The binder covered a surface of the Norzivirales coat protein made mostly of loops, with a few strand residues among them. Exposed valines and prolines lay there alongside serines and arginines, offering both nonpolar and polar contacts.

Target sequence: MTWSLTTPITGGAQTGFTSPTYTIVADVAPDVNGKQSAVSALGGTQAGVTAHTVSSPFTITFIRPRNLKVVGKTNPVTGLLPNVAKNTWKLIVRKGVLPLVGQPASIMSINMTVEVPAGADSADPANVRAAFSAAIGALNQQSAGIGDSAVSGIF

Starting design, a 79-residue minibinder: SEELREWIRKIRAHVRRYVREAEEEGSPNAVVFARDLKERLEESLEDLREEYEDDEDWDEVAIQLSDAIKLLEEYIERQ

Predicted complex (target, then binder):
């Protein structure tokens, strides 16, 4: 596993935040295939945000592919693969948020699910890499905008 | 496997600490997130069985994971 976050994490731009950073500590993932960090401290200006506690979770979890699948056999008549298995991994951010002041918190989650066709890592690494590059670039470009949409309800 | 043994040791310690801290805090939100953690561990128990049922340590890990889930359940019931 090559997932190794450094602390603090520099946050993307958000409306009302100034230079947000997130100090993390090692935490325990509820899956042996997971690596979890808890946000223990907040940097920059981000009024009203809470760090991780048992009553206000703020975690970042990476879940590696379970048993790595390999490309299967082609059909000897058609020359085609009958099905293509996928290797799945995930990045999950979980944050406790209030649905209404005075109510119990709820868990907001941001999930990035990656499904890589078995064999594509060897056969087509450039296109696999380009997908990650584009996804991260789009989120970076629209960091404040996606936060604005989430809090306004206007997409 | 050594990976499973290390993980279950950490999970058991984590759940015990979680419940201790939640009881000390006494917040209704801690109950909500204890339910969430319990659900995540229940999902892991099912998913990991499929992956690790042939692992020599699996029977013991499954017992210890079930015990951790029960510890959360007992905390939730006390609330």
């Amino acid at each position: 596993m090559t997932w190794s976050l450094t602390t603090p994490i520099t946050g993307g731009a958000q409306t009302g935040f100034t230079s947000p950073t997130y100090t993390i500590v090692a935490d325990v993932a509820p899956d042996v295939n997971g690596k979890q960090s808890a946000v223990s401290a907040l940097g920059g200006t981000q009024a009203g945000v809470t760090a991780h506690t048992v009553s206000s979770p703020f975690t970042i979890t990476f879940i590696r592919p379970r048993n790595l699948k390999v490309v299967g056999k082609t059909n000897p008549v058609t020359g085609l693969l009958p099905n293509v298995a996928k290797n799945t991994w995930k990045l999950i951010v979980r944050k406790g948020v209030l649905p209404l002041v005075g109510q119990p918190a709820s868990i907001m989650s941001i999930n990035m699910t990656v499904e890589v066709p078995a064999g594509a890592d060897s056969a087509d690494p450039a296109n696999v890499r380009a997908a990650f590059s584009a996804a991260i670039g789009a989120l970076n470009q629209q960091s404040a905008g996606i936060g604005d949409s989430a809090v306004s309800g206007i997409f | 496997s050594e990976e499973l043994r290390e993980w279950i040791r950490k999970i058991r310690a984590h759940v015990r600490r979680y419940v201790r801290e939640a009881e000390e805090e006494g917040s209704p939100n801690a109950v909500v997130f204890a339910r969430d953690l319990k659900e995540r561990l229940e999902e892991s128990l099912e998913d990991l069985r499929e992956e690790y049922e042939d692992d020599e340590d699996w029977d013991e890990v499954a017992i210890q994971l079930s015990d951790a889930i029960k510890l959360l359940e007992e905390y939730i019931e006390r609330q």

The binder met this surface with its first and second helices. All structures and binding changes described here were computed, and none was observed experimentally. Each variant was compared with the parent sequence, the best design up to that point, and mutated positions always refer to the binder.

## Position 40

The first variant changed R to E at position 40, where the second-helix arginine had contacted target P30 and hydrogen-bonded to Q36, close to the like-charged R94. Once this mutation was introduced, the binder was predicted to be neither tighter nor weaker. E40 kept the P30 contact and formed a salt bridge with R94, a gain perhaps offset by losing the bond to Q36.

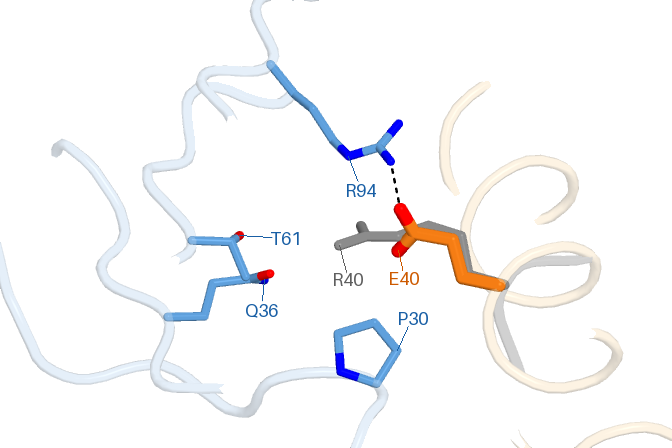
R to E at position 40 near target P30, Q36 and R94, with the old side chain gray, the new one orange and target residues blue. Each close-up shows one of several predicted models, with close polar atoms joined by dashes; only those that persist from model to model count as bonds in the text.

## Position 21

In the first helix, E was changed to P at position 21, which had only grazed target V54. Under this mutation, the modelled interface became far weaker. No reliable binding arrangement emerged. Proline lacks a backbone amide hydrogen and probably disrupted the helix.

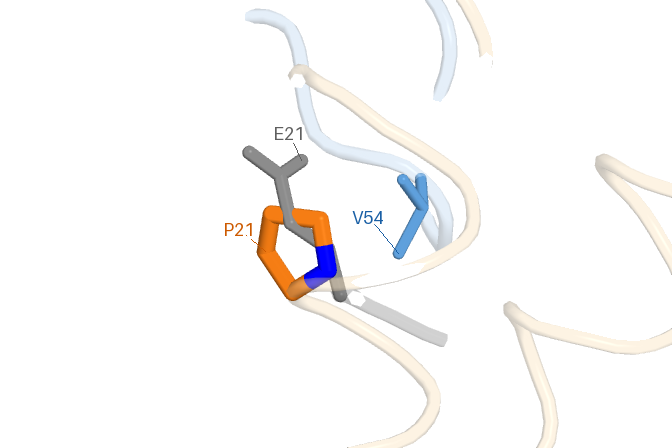
E to P at position 21, superimposed on the parent pose beside target V54.

## Positions 37 and 47

This variant combined L to M at position 37 with D to Q at position 47, second-helix sites that had brushed target P30 and R66, respectively. The sequence containing both was predicted to bind about as tightly as its parent. M37 made no lasting contact and Q47 just reached target D31, so neither seemed to add much.

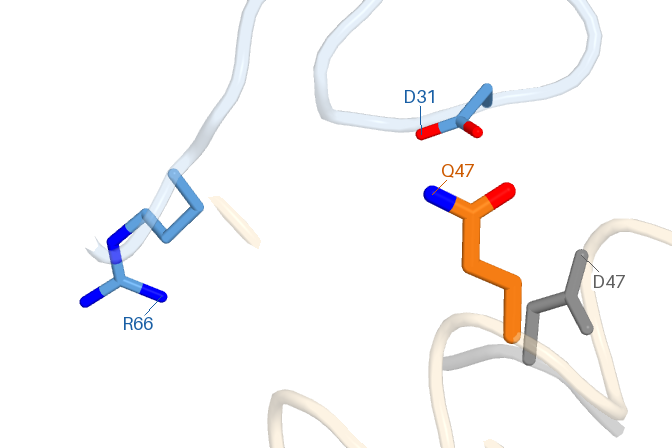
D to Q at position 47, with target D31 and R66.

## Positions 47 and 51

Next came D to L at position 47 and E to Q at position 51. D47 had hardly reached target R66, while E51 formed a salt bridge with it and touched N67. Per the model, binding moved upward, and this variant became the parent sequence. L47 lay against R66, and Q51 hydrogen-bonded to target N33 and the R66 backbone. Packing along the arginine and neutral hydrogen bonds apparently outweighed the salt bridge, although the contributions of the mutations were not separated.

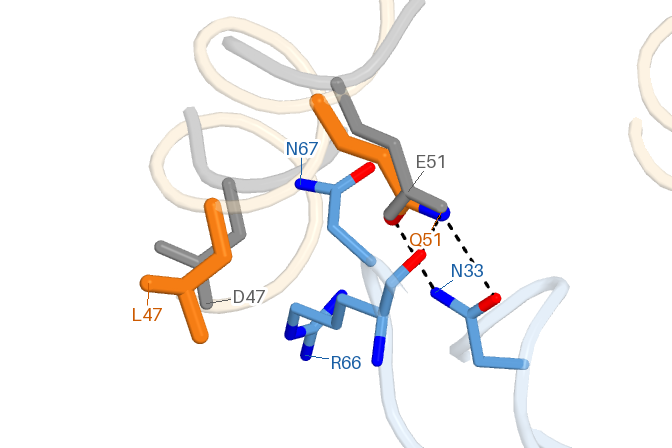
D to L at position 47 and E to Q at position 51, with target N33, R66 and N67.

## Position 18

The mutation Y to F at position 18 altered a first-helix residue that rested on target V54 and hydrogen-bonded to its backbone. The prediction was that it might leave the binder about equally potent, and it was not retained. F18 lost the hydrogen bond but kept the packing, suggesting that the ring mattered more than the hydroxyl.

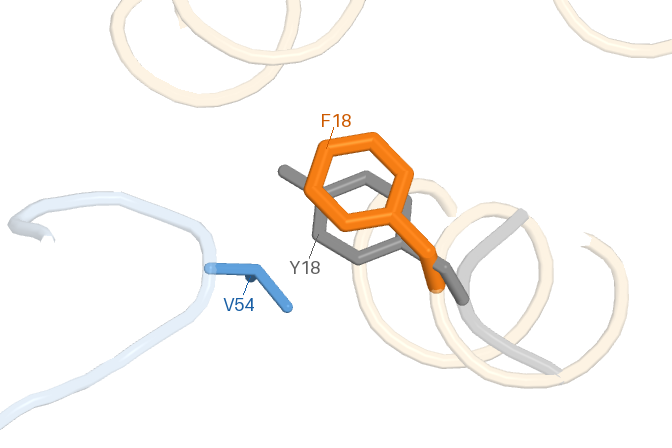
Y to F at position 18, beside target V54.

## Positions 3 and 25

E was changed to Q at both position 3 and position 25, toward opposite ends of the first helix. E3 had touched target V32 and formed a salt bridge with R64, while E25 lightly contacted V54 and S55. Were the binder to take on both, the computed result would be a loss of binding. Q25 hydrogen-bonded to S55 and Q3 to R64, but the loss of the charge pair with R64 was a plausible cost.

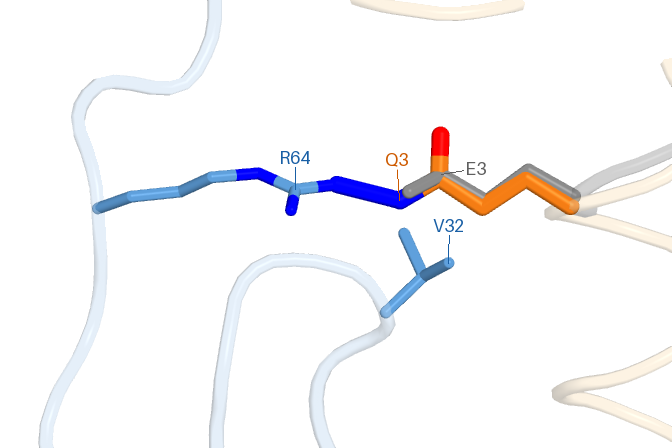
E to Q at position 3, with target V32 and R64.

## Positions 4 and 18

L to Q at position 4 was paired with Y to Q at position 18. L4 had skimmed target V32, and Y18 had packed and hydrogen-bonded at V54. Once these were introduced, the binder became far weaker in the model. Its placement was too uncertain to assign contacts. Polar amides may have been poor partners for the valines, or may have loosened the binder's own fold.

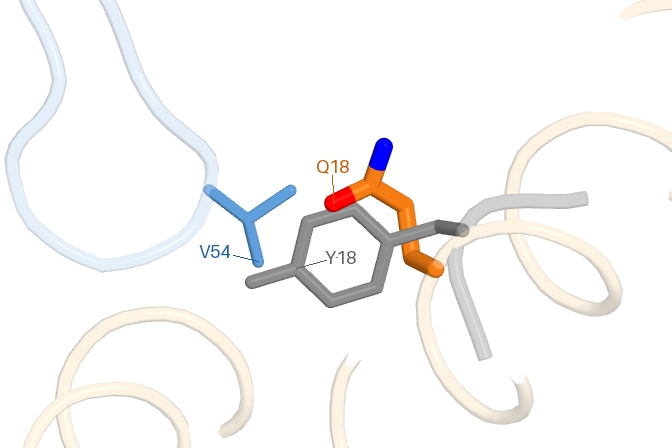
Y to Q at position 18, beside target V54.

## Position 11

The mutation I to L at position 11 reshaped a first-helix side chain lying against target V28. Under it, the predicted interface became stronger, and the variant became the new parent. L11 still contacted V28, while binder F33 gained contacts with target S55, A105 and I107 and left H52. Leucine, which favors helices more than the β-branched isoleucine does, may have let the helices settle better against the target.

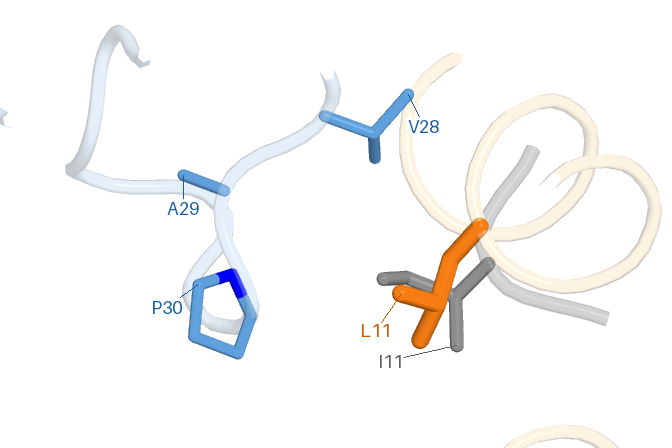
I to L at position 11, with target V28, A29 and P30.

## Positions 3 and 21

This variant carried E to K at position 3 and E to D at position 21. E3 had paired with target R64, whereas E21 scarcely met V54. The sequence containing both bound more loosely in the prediction. D21 remained marginal, and K3 kept its contact with target V32 but brought a positive charge close to R64, making repulsion the likelier explanation.

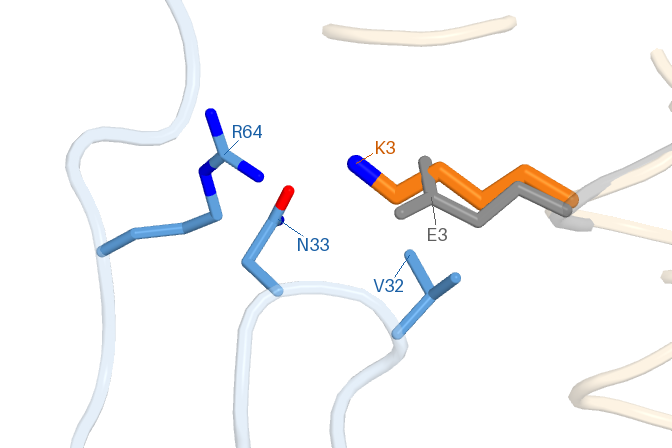
E to K at position 3, with target V32, N33 and R64.

## Positions 4 and 14

L to Y at position 4 and H to V at position 14 replaced first-helix residues that contacted target V32 and V28, respectively. Per the model, binding moved sharply downward. Both replacements kept those partners, although binder F33 lost target S55 and A105. The contacts did not readily explain so large a drop.

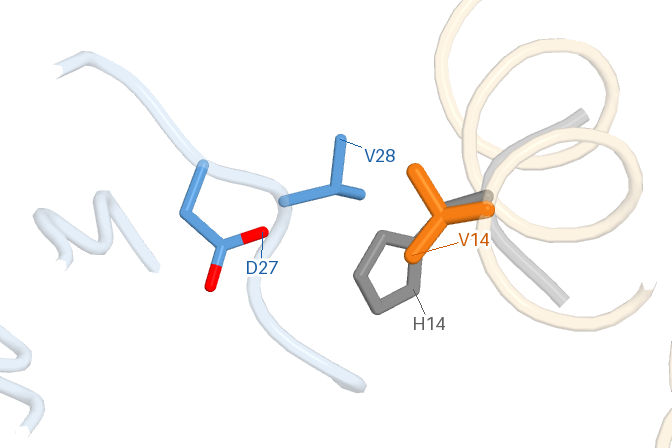
H to V at position 14, with target D27 and V28.

## Positions 18 and 30

Y to H at position 18 was combined with A to R at position 30, in the second helix. Y18 had packed and hydrogen-bonded at target V54, and A30 lay just within reach of V54 and S55. The model indicated that the pair might render the binder less potent. H18 kept only the packing, R30 pressed on V54 and S55, and binder E25 lost its hydrogen bond to S55. The long arginine may have crowded this loop.

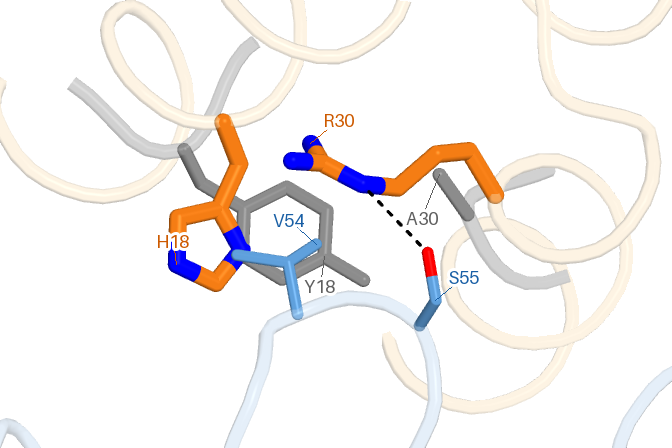
Y to H at position 18 and A to R at position 30, with target V54 and S55.

## Positions 40 and 51

The next mutations were R to K at position 40 and Q to S at position 51. R40 had contacted target P30, Q36 and R94, while Q51 hydrogen-bonded to N33 and the R66 backbone. Were the binder to adopt both, the predicted result would be a large loss of binding. The complex could not be modelled with confidence. Since position 40 had tolerated glutamate, suspicion fell on serine, probably too short to replace Q51, though lysine was not excluded.

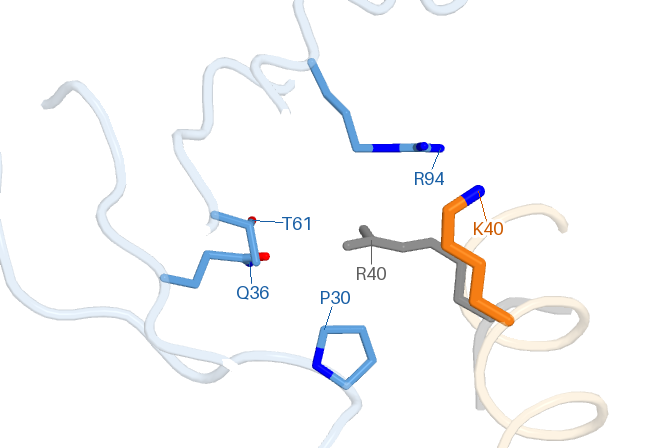
R to K at position 40, superimposed on the parent pose with target P30, Q36 and R94.

## Positions 25 and 28

E to D at position 25 and P to E at position 28 lay near the turn between the helices. E25 had hydrogen-bonded to target S55, while P28 had no persistent target contact. Once both were introduced, the binder was predicted to be tighter, and they were carried forward. D25 kept the S55 bond and, like binder A30, now packed against V54, although Y18 lost its backbone hydrogen bond. E28 made no stable contact. The shorter acid may have fitted more closely, or replacing proline may have eased the turn.

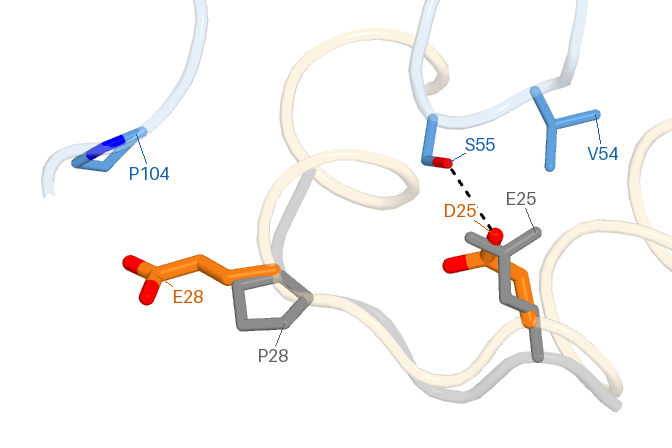
E to D at position 25 and P to E at position 28, with target V54, S55 and P104.

## Positions 3 and 32

This variant joined E to L at position 3 with V to F at position 32. E3 had formed the salt bridge to target R64, and binder V32, in the second helix, had grazed target P104 and A105. Under these mutations, the computed interface became weaker. F32 reached target I107, while L3 retained only the contact with target V32. As with glutamine and lysine there, losing the salt bridge offered a likely reason.

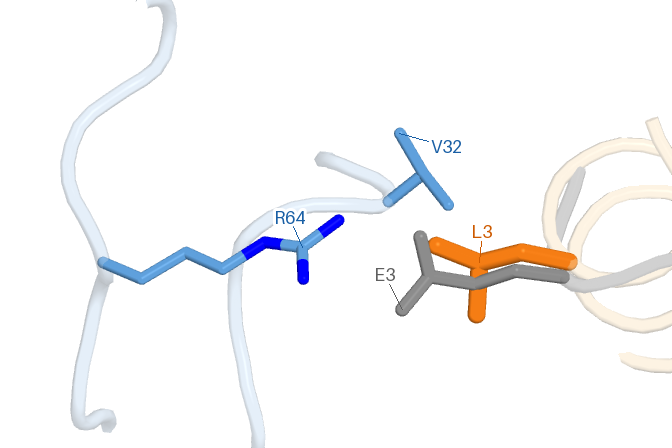
E to L at position 3, with target V32 and R64.

## Positions 29 and 36

In the second helix, N to S at position 29 accompanied D to V at position 36. N29 had contacted target S55, P104 and the A105 backbone, while D36 paired with R94 and touched I107. The sequence containing both bound with essentially unchanged predicted tightness. S29 kept the S55 contact and the hydrogen bond to A105, but V36 lost steady contact. New packing of binder E28 on target P104 and binder L37 on P30 may have compensated.

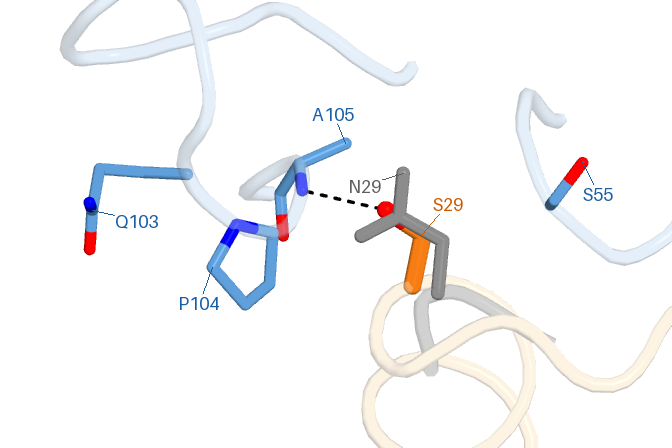
N to S at position 29, with target S55, P104 and A105.

## Position 30

The mutation A to I at position 30 enlarged a side chain resting on target V54. Per the model, binding moved downward. I30 contacted V54 and S55, but binder D25 lost both, and N29 exchanged its packing on S55 for a backbone hydrogen bond. As with arginine, the extra bulk seemed to displace neighbors from the loop.

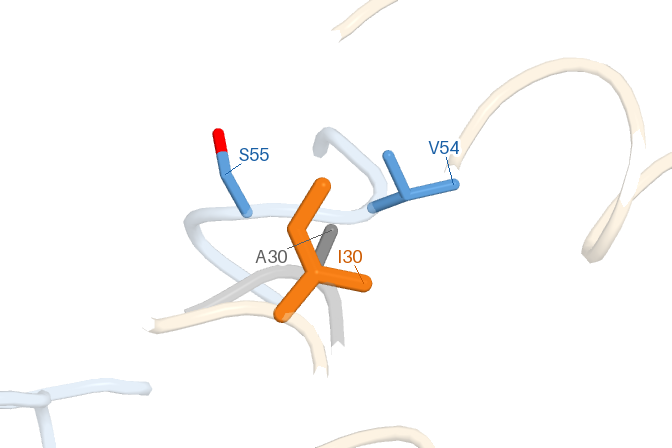
A to I at position 30, with target V54 and S55.

## Positions 18 and 30 with glutamine and glycine

Y to Q at position 18 and A to G at position 30 replaced residues that both lay against target V54. The calculation suggested that they might render the binder far less potent. Q18 and G30 only skimmed the valine, and binder D25 lost V54 and S55. Stripping nonpolar cover from V54 was the probable cause, and glycine may also have destabilized the helix.

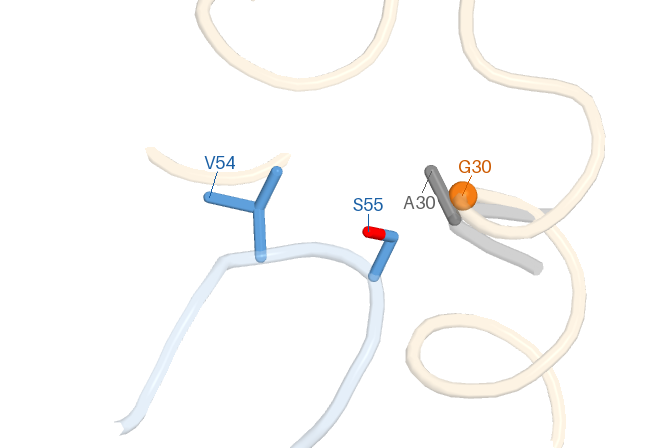
A to G at position 30, with target V54 and S55.

## Positions 14 and 40

H to K at position 14 was paired with R to E at position 40. H14 had contacted target V28, and R40 had lain against P30 and R94. Were the binder to take on both, the expected result would be little or no change in binding. K14 formed a salt bridge with target D27 and a hydrogen bond to the V28 backbone, and E40 again paired with R94. Lost packing on target V54 and A105 may have cancelled these gains.

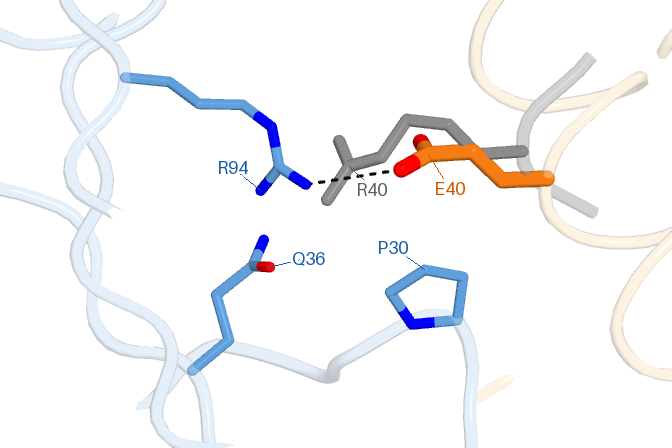
R to E at position 40, with target P30, Q36 and R94.

## The resulting design and the target's preferences

The best design carried I to L at position 11, E to D at position 25, P to E at position 28, D to L at position 47 and E to Q at position 51. It was predicted to bind far better than the starting design, with a confidently modelled interface.

Final sequence: SEELREWIRKLRAHVRRYVREAEEDGSENAVVFARDLKERLEESLELLREQYEDDEDWDEVAIQLSDAIKLLEEYIERQ

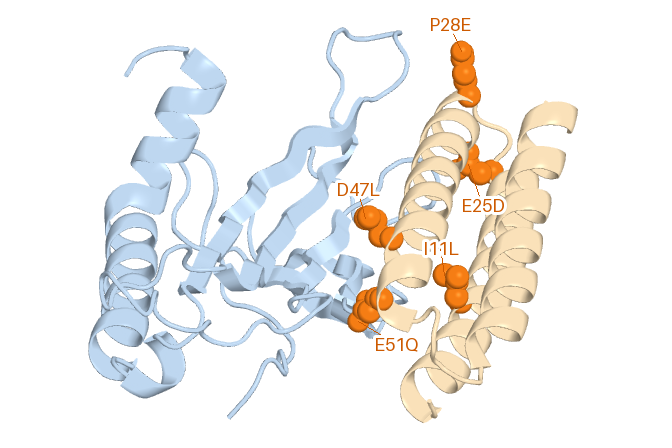
The final complex, with the target pale blue, the binder pale orange and side chains that differ from the start as orange spheres.

The predictions favored close, largely nonpolar packing on the target's loops. Binder L4, W7, L11, H14, L41, L48 and Y52 covered the stretch from target V28 to V32, with leucine preferred to isoleucine at position 11. Binder F33 lay against target S55, P57 and A105 to I107. Target V54 was best served by tyrosine or phenylalanine at position 18 and a small alanine at position 30, with D25 bonding to the adjacent S55.

The target's arginines differed in their apparent needs. R64 favored glutamate at position 3, although that position was never mutated alone. R66 was better matched by leucine at position 47 and glutamine at position 51 than by the original acids, and R94 tolerated either charge at position 40. Added salt bridges thus did not ensure a predicted gain. The predictions argued against proline within the first helix and bulk at position 30 and, less directly because the mutations came in pairs, against glutamine at position 18, glycine at position 30, serine at position 51 and replacing L4.